# Substitutions in a minibinder against a bacterial DUF4325 protein

The binder covers a largely helical surface of its target, a bacterial DUF4325 domain-containing protein. Isoleucine, valine and methionine side chains lie beside a polar patch of serines and asparagines, bordered by loops carrying lysine and arginine.

Target sequence: MNTIIISQFSNEAASKTKGLILREHIEKFLSANEECITVDFKGITRFASPFFNNSFSALALIYGFSVIRSIHLINIDEVGRMTYETSLSNAEMVSDHPEQINQINQIIENTPKKVML

Starting binder, 75 residues: SRKEKEEEVALIFRYIAFVLASEYDEDELDEALERGEGIKKNIAESMEDEELRELFLGAWPVAEKGIVEFRVPRS

Folding the sequences together gives this model.
């Protein structure tokens, strides 16, 4: 069994930075064709979209939603599961509207972020 | 149709919220809103359909609410 224990690298499941770390852990197993991936949320009580958008949903857009939904989430409370499901639902909307989203995304990518002087 | 244009606007808002919720943490709300204003301007300028642009700009407060709500705050 391939188990990722979030509490080994984070005290929360809310931030972009920790979501990217989780993505790296999951992607290592996916690229090695490992099966039966489990993510353990024991001790985690803070959840927010940046974490899930940058981990499960980013990978679902690359590897497919059935692959990512096969990942077992254990010791996750109701707020965490709702945050996970909302994140994946938004990512599915992206994958369901590829031409419209591509047009919008091109505009977003051409919109400069803040320039520091 | 107007209904179809409203659905297109809703799709755009949902995607903007998803992008900003991916790029910004909960303590970066001001930065996310500033980024959102730039995105709003550029999307509106790209719209050749006047009715679509008016619907988009008039409903922008809904998009801002989505940007504010992309996090699940815990105390």
């Amino acid at each position: 069994m391939n188990t990722i224990i979030i509490s080994q690298f984070s005290n929360e499941a809310a931030s972009k930075t920790k979501g990217l770390i989780l993505r790296e852990h999951i992607e290592k197993f996916l690229s090695a064709n490992e099966e039966c991936i489990t993510v353990d949320f024991k001790g985690i009580t803070r959840f927010a979209s940046p974490f899930f958008n940058n981990s499960f949903s980013a990978l679902a857009l690359i590897y497919g939603f059935s692959v990512i939904r096969s990942i077992h989430l254990i010791n996750i409370d109701e707020v965490g599961r709702m945050t996970y499901e909302t994140s994946l639902s938004n990512a599915e909307m992206v994958s369901d509207h590829p031409e419209q989203i591509n047009q919008i995304n091109q505009i977003i990518e051409n919109t400069p972020k803040k320039v520091m002087l | 149709s107007r209904k179809e244009k409203e659905e297109e606007v809703a799709l755009i808002f949902r995607y903007i919220a998803f992008v900003l919720a991916s790029e910004y943490d909960e303590d970066e709300l001001d930065e996310a809103l500033e980024r959102g204003e730039g995105i709003k301007k550029n999307i509106a300028e790209s719209m050749e359909d006047e009715e679509l642009r008016e619907l988009f700009l008039g409903a922008w407060p809904v998009a801002e609410k989505g940007i504010v709500e992309f996090r699940v705050p815990r105390s």

All structures and binding outcomes here come from prediction, and none has been measured. Each mutant is built on the running best, initially the starting binder, and compared with it. Substitutions always refer to binder residues.

## I43W

What does I43W do in helix 2?

This mutant is expected to be a weaker binder. Isoleucine rests against target I107, while tryptophan also reaches Q103 and I104. The wider contact brings no benefit, perhaps because the bulky ring fits awkwardly.

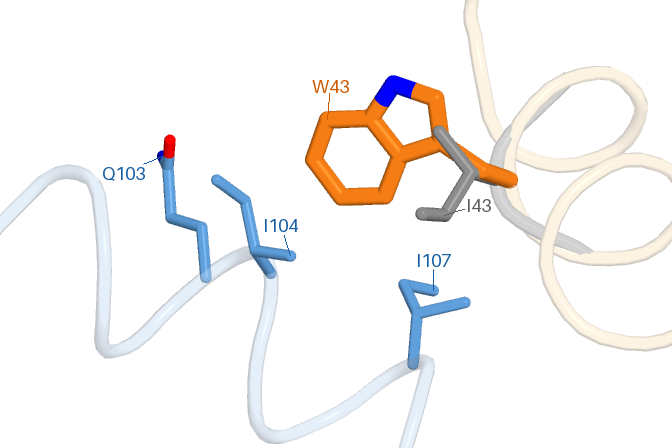
I43W near target Q103, I104 and I107, with the old side chain gray, the new one orange and target residues blue. In every panel, a dashed line is a polar contact in that particular model; only those that persist from model to model count as bonds in the text.

## Y24Q

How does the loop substitution Y24Q fare?

A weaker binder is predicted. Tyrosine only grazes target P50, as glutamine does K16 and P50. However, binder D25 loses its contacts with target S15 and K16, and binder E26 its salt bridge to R46, suggesting that the tyrosine helps position the loop.

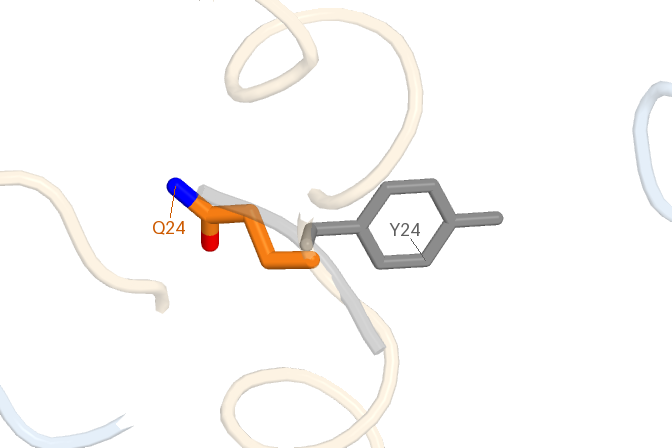
Y24Q, with no target residue close enough to draw.

## F70I

Does F70I in helix 3 make a difference?

Expected binding is about the same, so the substitution is not kept. Either residue hydrogen-bonds to target S49 through its own backbone, which needs no aromatic ring.

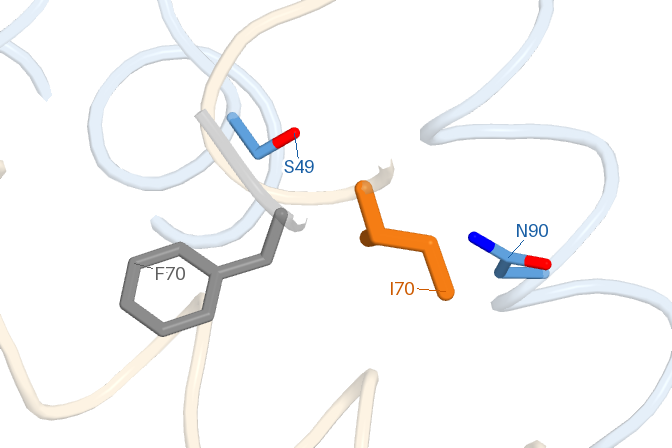
F70I beside target S49 and N90.

## Y15I

What follows from Y15I in helix 1?

The mutant is expected to be a far weaker binder. Tyrosine lies against target V94, I101, I104, N105 and I108 and hydrogen-bonds to N105. The shorter isoleucine reaches only I101 and I104 and has no hydroxyl to offer.

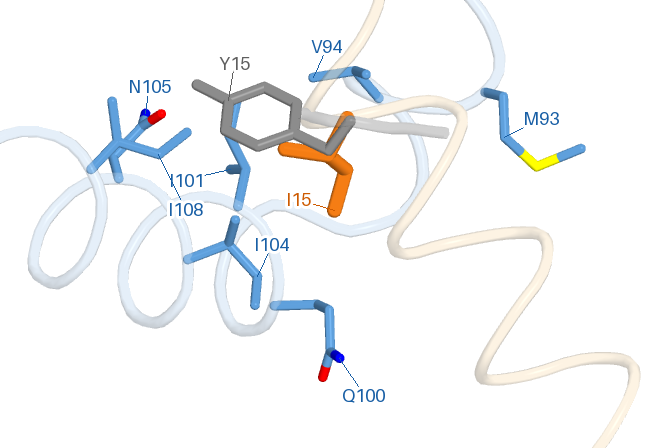
Y15I among target residues including V94, I101, I104, N105 and I108.

## I43V

What if I43V shortens the side chain at position 43?

Predicted binding hardly changes, and the starting binder remains the running best. Valine preserves the contact with target I107, so a modest aliphatic group appears sufficient.

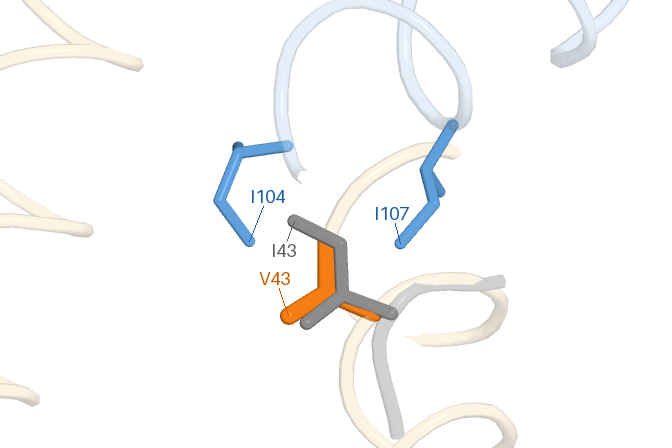
I43V next to target I104 and I107.

## Y15L

How does leucine serve in Y15L?

It is expected to make a much weaker binder. Leucine retains target V94, I101 and I104 and adds M93 and Q100, but gives up N105 and I108. Binder L11, I12 and R14 also lose contacts, and binder R35 comes close to the like-charged target K113. As with isoleucine, tyrosine's reach and hydrogen bond seem to be missed.

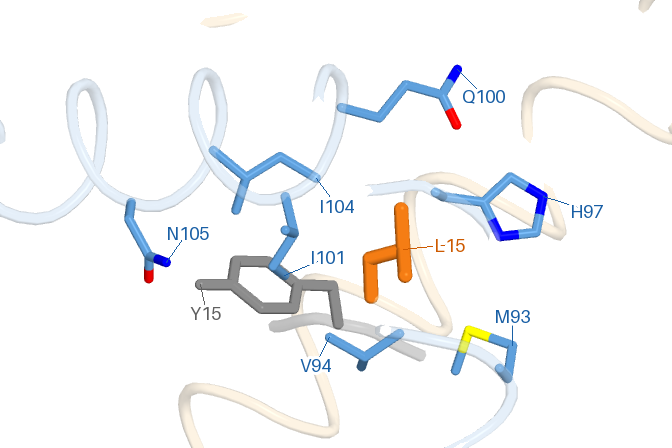
Y15L with target residues including M93, V94, Q100, I101 and I104.

## R14F

What happens when R14F puts a ring in place of a charge?

The prediction is a weaker binder. From helix 1, arginine hydrogen-bonds to target S89 and N90. Phenylalanine touches N90, M93 and V94 but cannot supply those bonds, which probably explains the decline. Binder L11 also loses target M93.

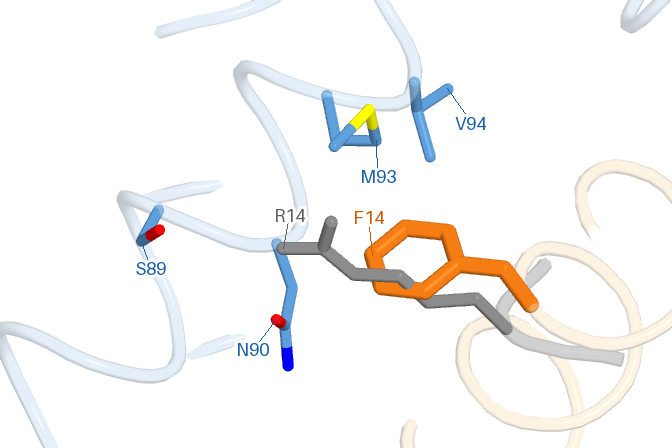
R14F facing target S89, N90, M93 and V94.

## F18S/S22Q

How does helix 1 respond to F18S/S22Q?

A far weaker binder is expected. Beforehand, binder F18 sits against target N53, N90, A91 and V94, and binder S22 hydrogen-bonds to N53 and N54. The mutant cannot be placed reliably on the target, so its contacts are unknown. Losing the ring is a plausible cause, but the substitutions cannot be judged separately.

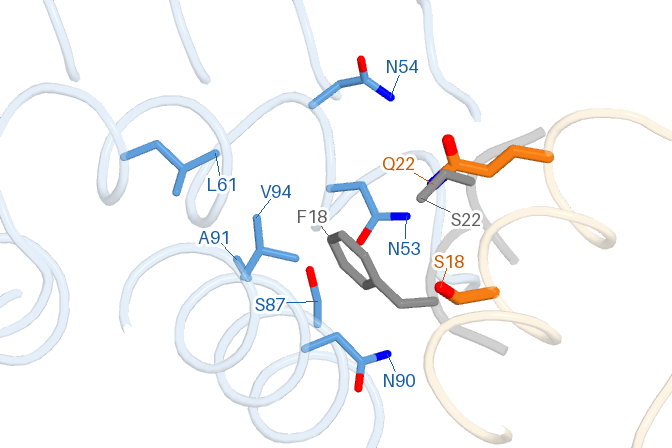
F18S/S22Q with target residues including N53, N54, N90, A91 and V94.

## R35Y

What comes of R35Y in helix 2?

This mutant is expected to be a stronger binder and becomes the running best. Arginine hydrogen-bonds to the backbone of target I108 and T111 and lies against K113. Tyrosine keeps the I108 bond and spreads over I108, T111, P112 and K113, while binder E34 gains a salt bridge to target K114. Broader packing and less positive charge beside a lysine may both help.

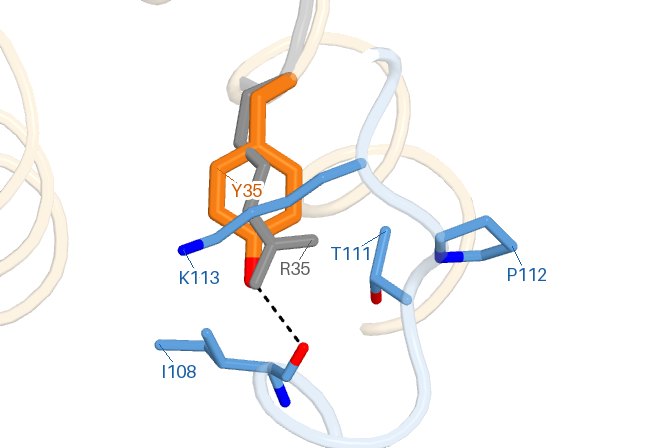
R35Y alongside target I108, T111, P112 and K113.

## F18Y/F70Q

What is the combined effect of F18Y/F70Q?

The pair gives a stronger predicted binder, and both substitutions join R35Y in the running best. Binder Y18 meets the same target residues as phenylalanine, and Q70 keeps the backbone bond to target S49. Binder S75 gains contact with target R46. More polar side chains may suit this asparagine- and serine-rich surface, but the contacts single out neither substitution.

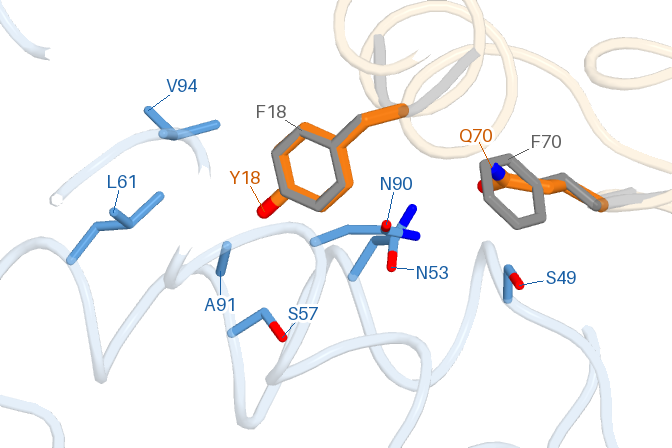
F18Y/F70Q with target residues including S49, N53, N90, A91 and V94.

## I12L

Does moving a side-chain branch with I12L matter?

The result is expected to be a weaker binder. Both isomers touch target I104 from helix 1. Binder L11 loses target I101, while binder Y15 and E31 gain M93 and M116, respectively. These mixed changes offer no clear explanation.

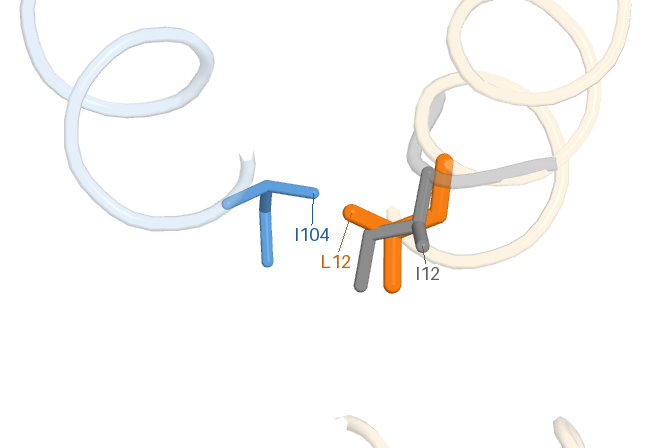
I12L beside target I104.

## I39D

What does I39D do to helix 2's interface?

A much weaker binder is predicted. Isoleucine nestles against target I108 and T111. Aspartate still touches I108 and hydrogen-bonds to T111, but burying a charge by a hydrophobic side chain is probably costly. Binder Y35 also stops packing against target I108, and binder E23 loses its salt bridge to K113.

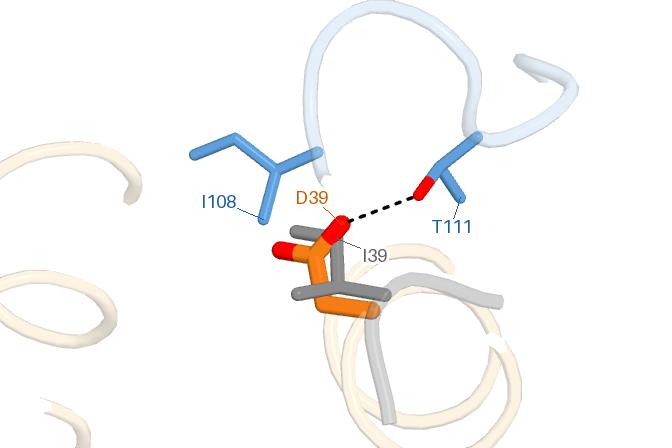
I39D near target I108 and T111.

## L11Y

How does L11Y compare with the running best?

It is expected to be the weaker binder. Leucine, in helix 1, fits among target M93, H97, Q100 and I101. Tyrosine keeps only M93 and H97, suggesting that its long, flat ring matches this spot less well.

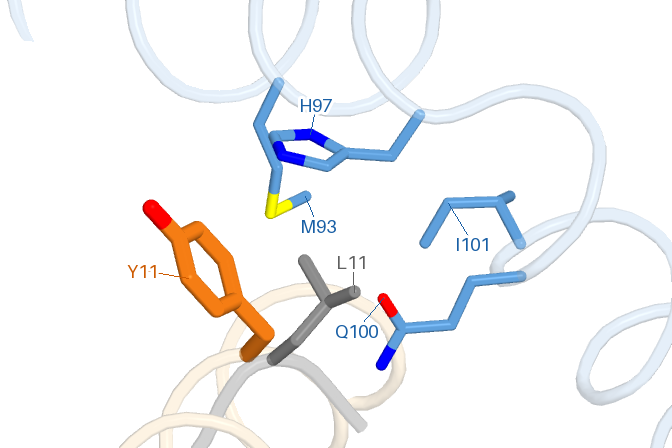
L11Y with target M93, H97, Q100 and I101.

## R71I

Where does R71I in helix 3 lead?

It yields a stronger expected binder and is carried forward. Both residues merely brush target A48 and P50. Neighboring binder Q70, however, now rests against target S49 and bonds to it backbone to backbone, so the benefit may be indirect.

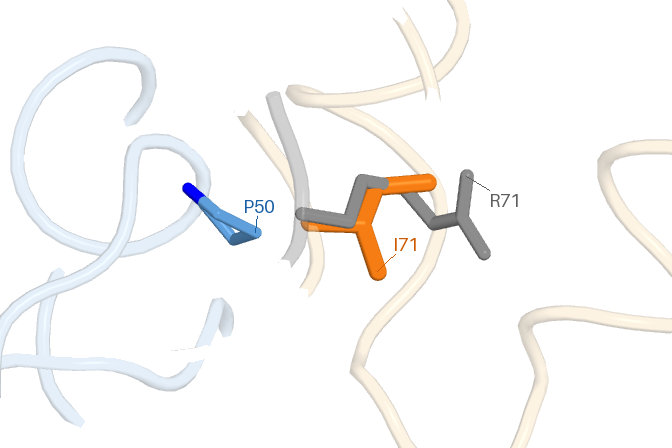
R71I near target P50.

## Y18F/V72I

What does Y18F/V72I change?

Predicted binding stays about level, and neither substitution is kept. Phenylalanine retains the ring's contacts and adds target S57 and L61, while the backbone bond to target N53 passes from binder position 18 to A21. At loop position 72, either residue only skims target F47 and A48.

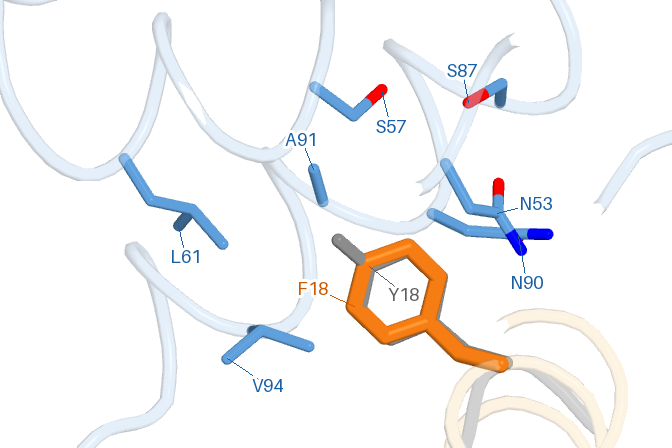
Y18F among target residues including N53, S57, L61, N90 and V94.

## L33K/S75R

What about adding positive charge with L33K/S75R?

The mutant is expected to bind about as well, leaving the running best unchanged. Position 33 has no lasting target contact either way, and position 75 stays at the fringe near target T45 and V79. Elsewhere, binder A21 and E34 gain bonds to target N53 and V115, respectively, while Q70 loses its packing against target S49.

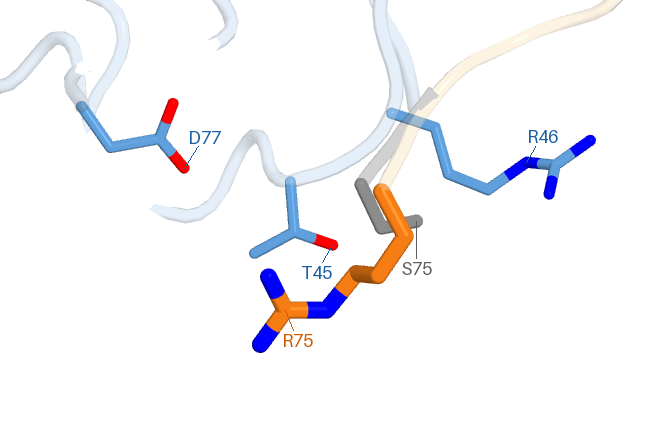
S75R near target T45, R46 and D77.

## R74M

Does the loop substitution R74M shift anything?

No real change in binding is predicted, so arginine stays. Both residues bond backbone to backbone with target F47, an interaction that leaves the side chain out.

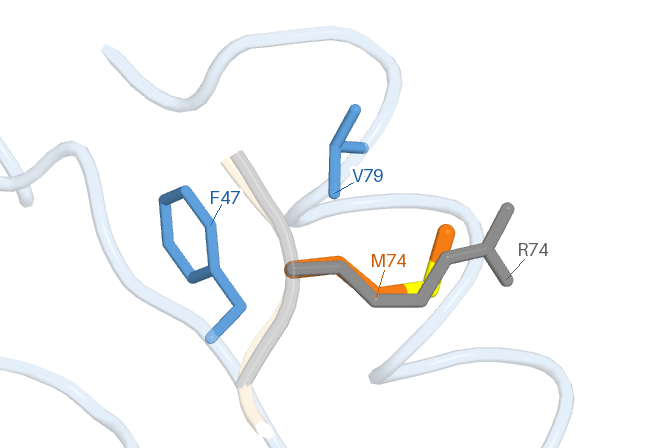
R74M beside target F47 and V79.

## F18Y/R35Y/F70Q/R71I

The best design overall carries these substitutions. It is expected to be a far stronger binder than the start, and its interface is modelled with confidence.

Final sequence: SRKEKEEEVALIFRYIAYVLASEYDEDELDEALEYGEGIKKNIAESMEDEELRELFLGAWPVAEKGIVEQIVPRS

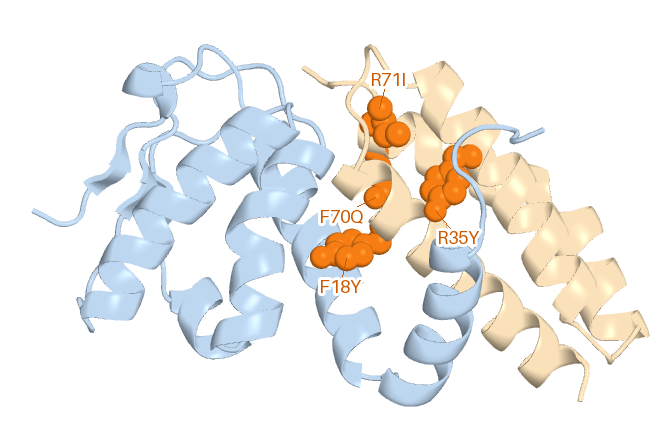
The whole final complex, target pale blue and binder pale orange, with side chains that differ from the start as orange spheres.

## What does this target want from a binder?

The predictions favor a helix 1 closely fitted to the target surface from M93 to I108. On the binder, that means leucine at 11, isoleucine at 12 and especially tyrosine at 15, which combines broad packing with a bond to target N105. Toward the polar patch, they favor arginine at 14 for hydrogen bonding and, less certainly, an aromatic ring at 18 alongside serine at 22.

In helix 2, they favor tyrosine at 35 and hydrophobic isoleucine at 39 against target I108 and T111, with isoleucine or valine at 43. Binder positions 70 and 74 bond through their backbones and tolerate the side chains tried. Tyrosine at 24 and isoleucine at 71 are preferred despite little direct contact.

The changes to avoid, by these predictions, are aliphatic replacements at 15, a negative charge at 39, large rings at 11 or 43, loss of hydrogen bonding at 14, and the F18S/S22Q pair.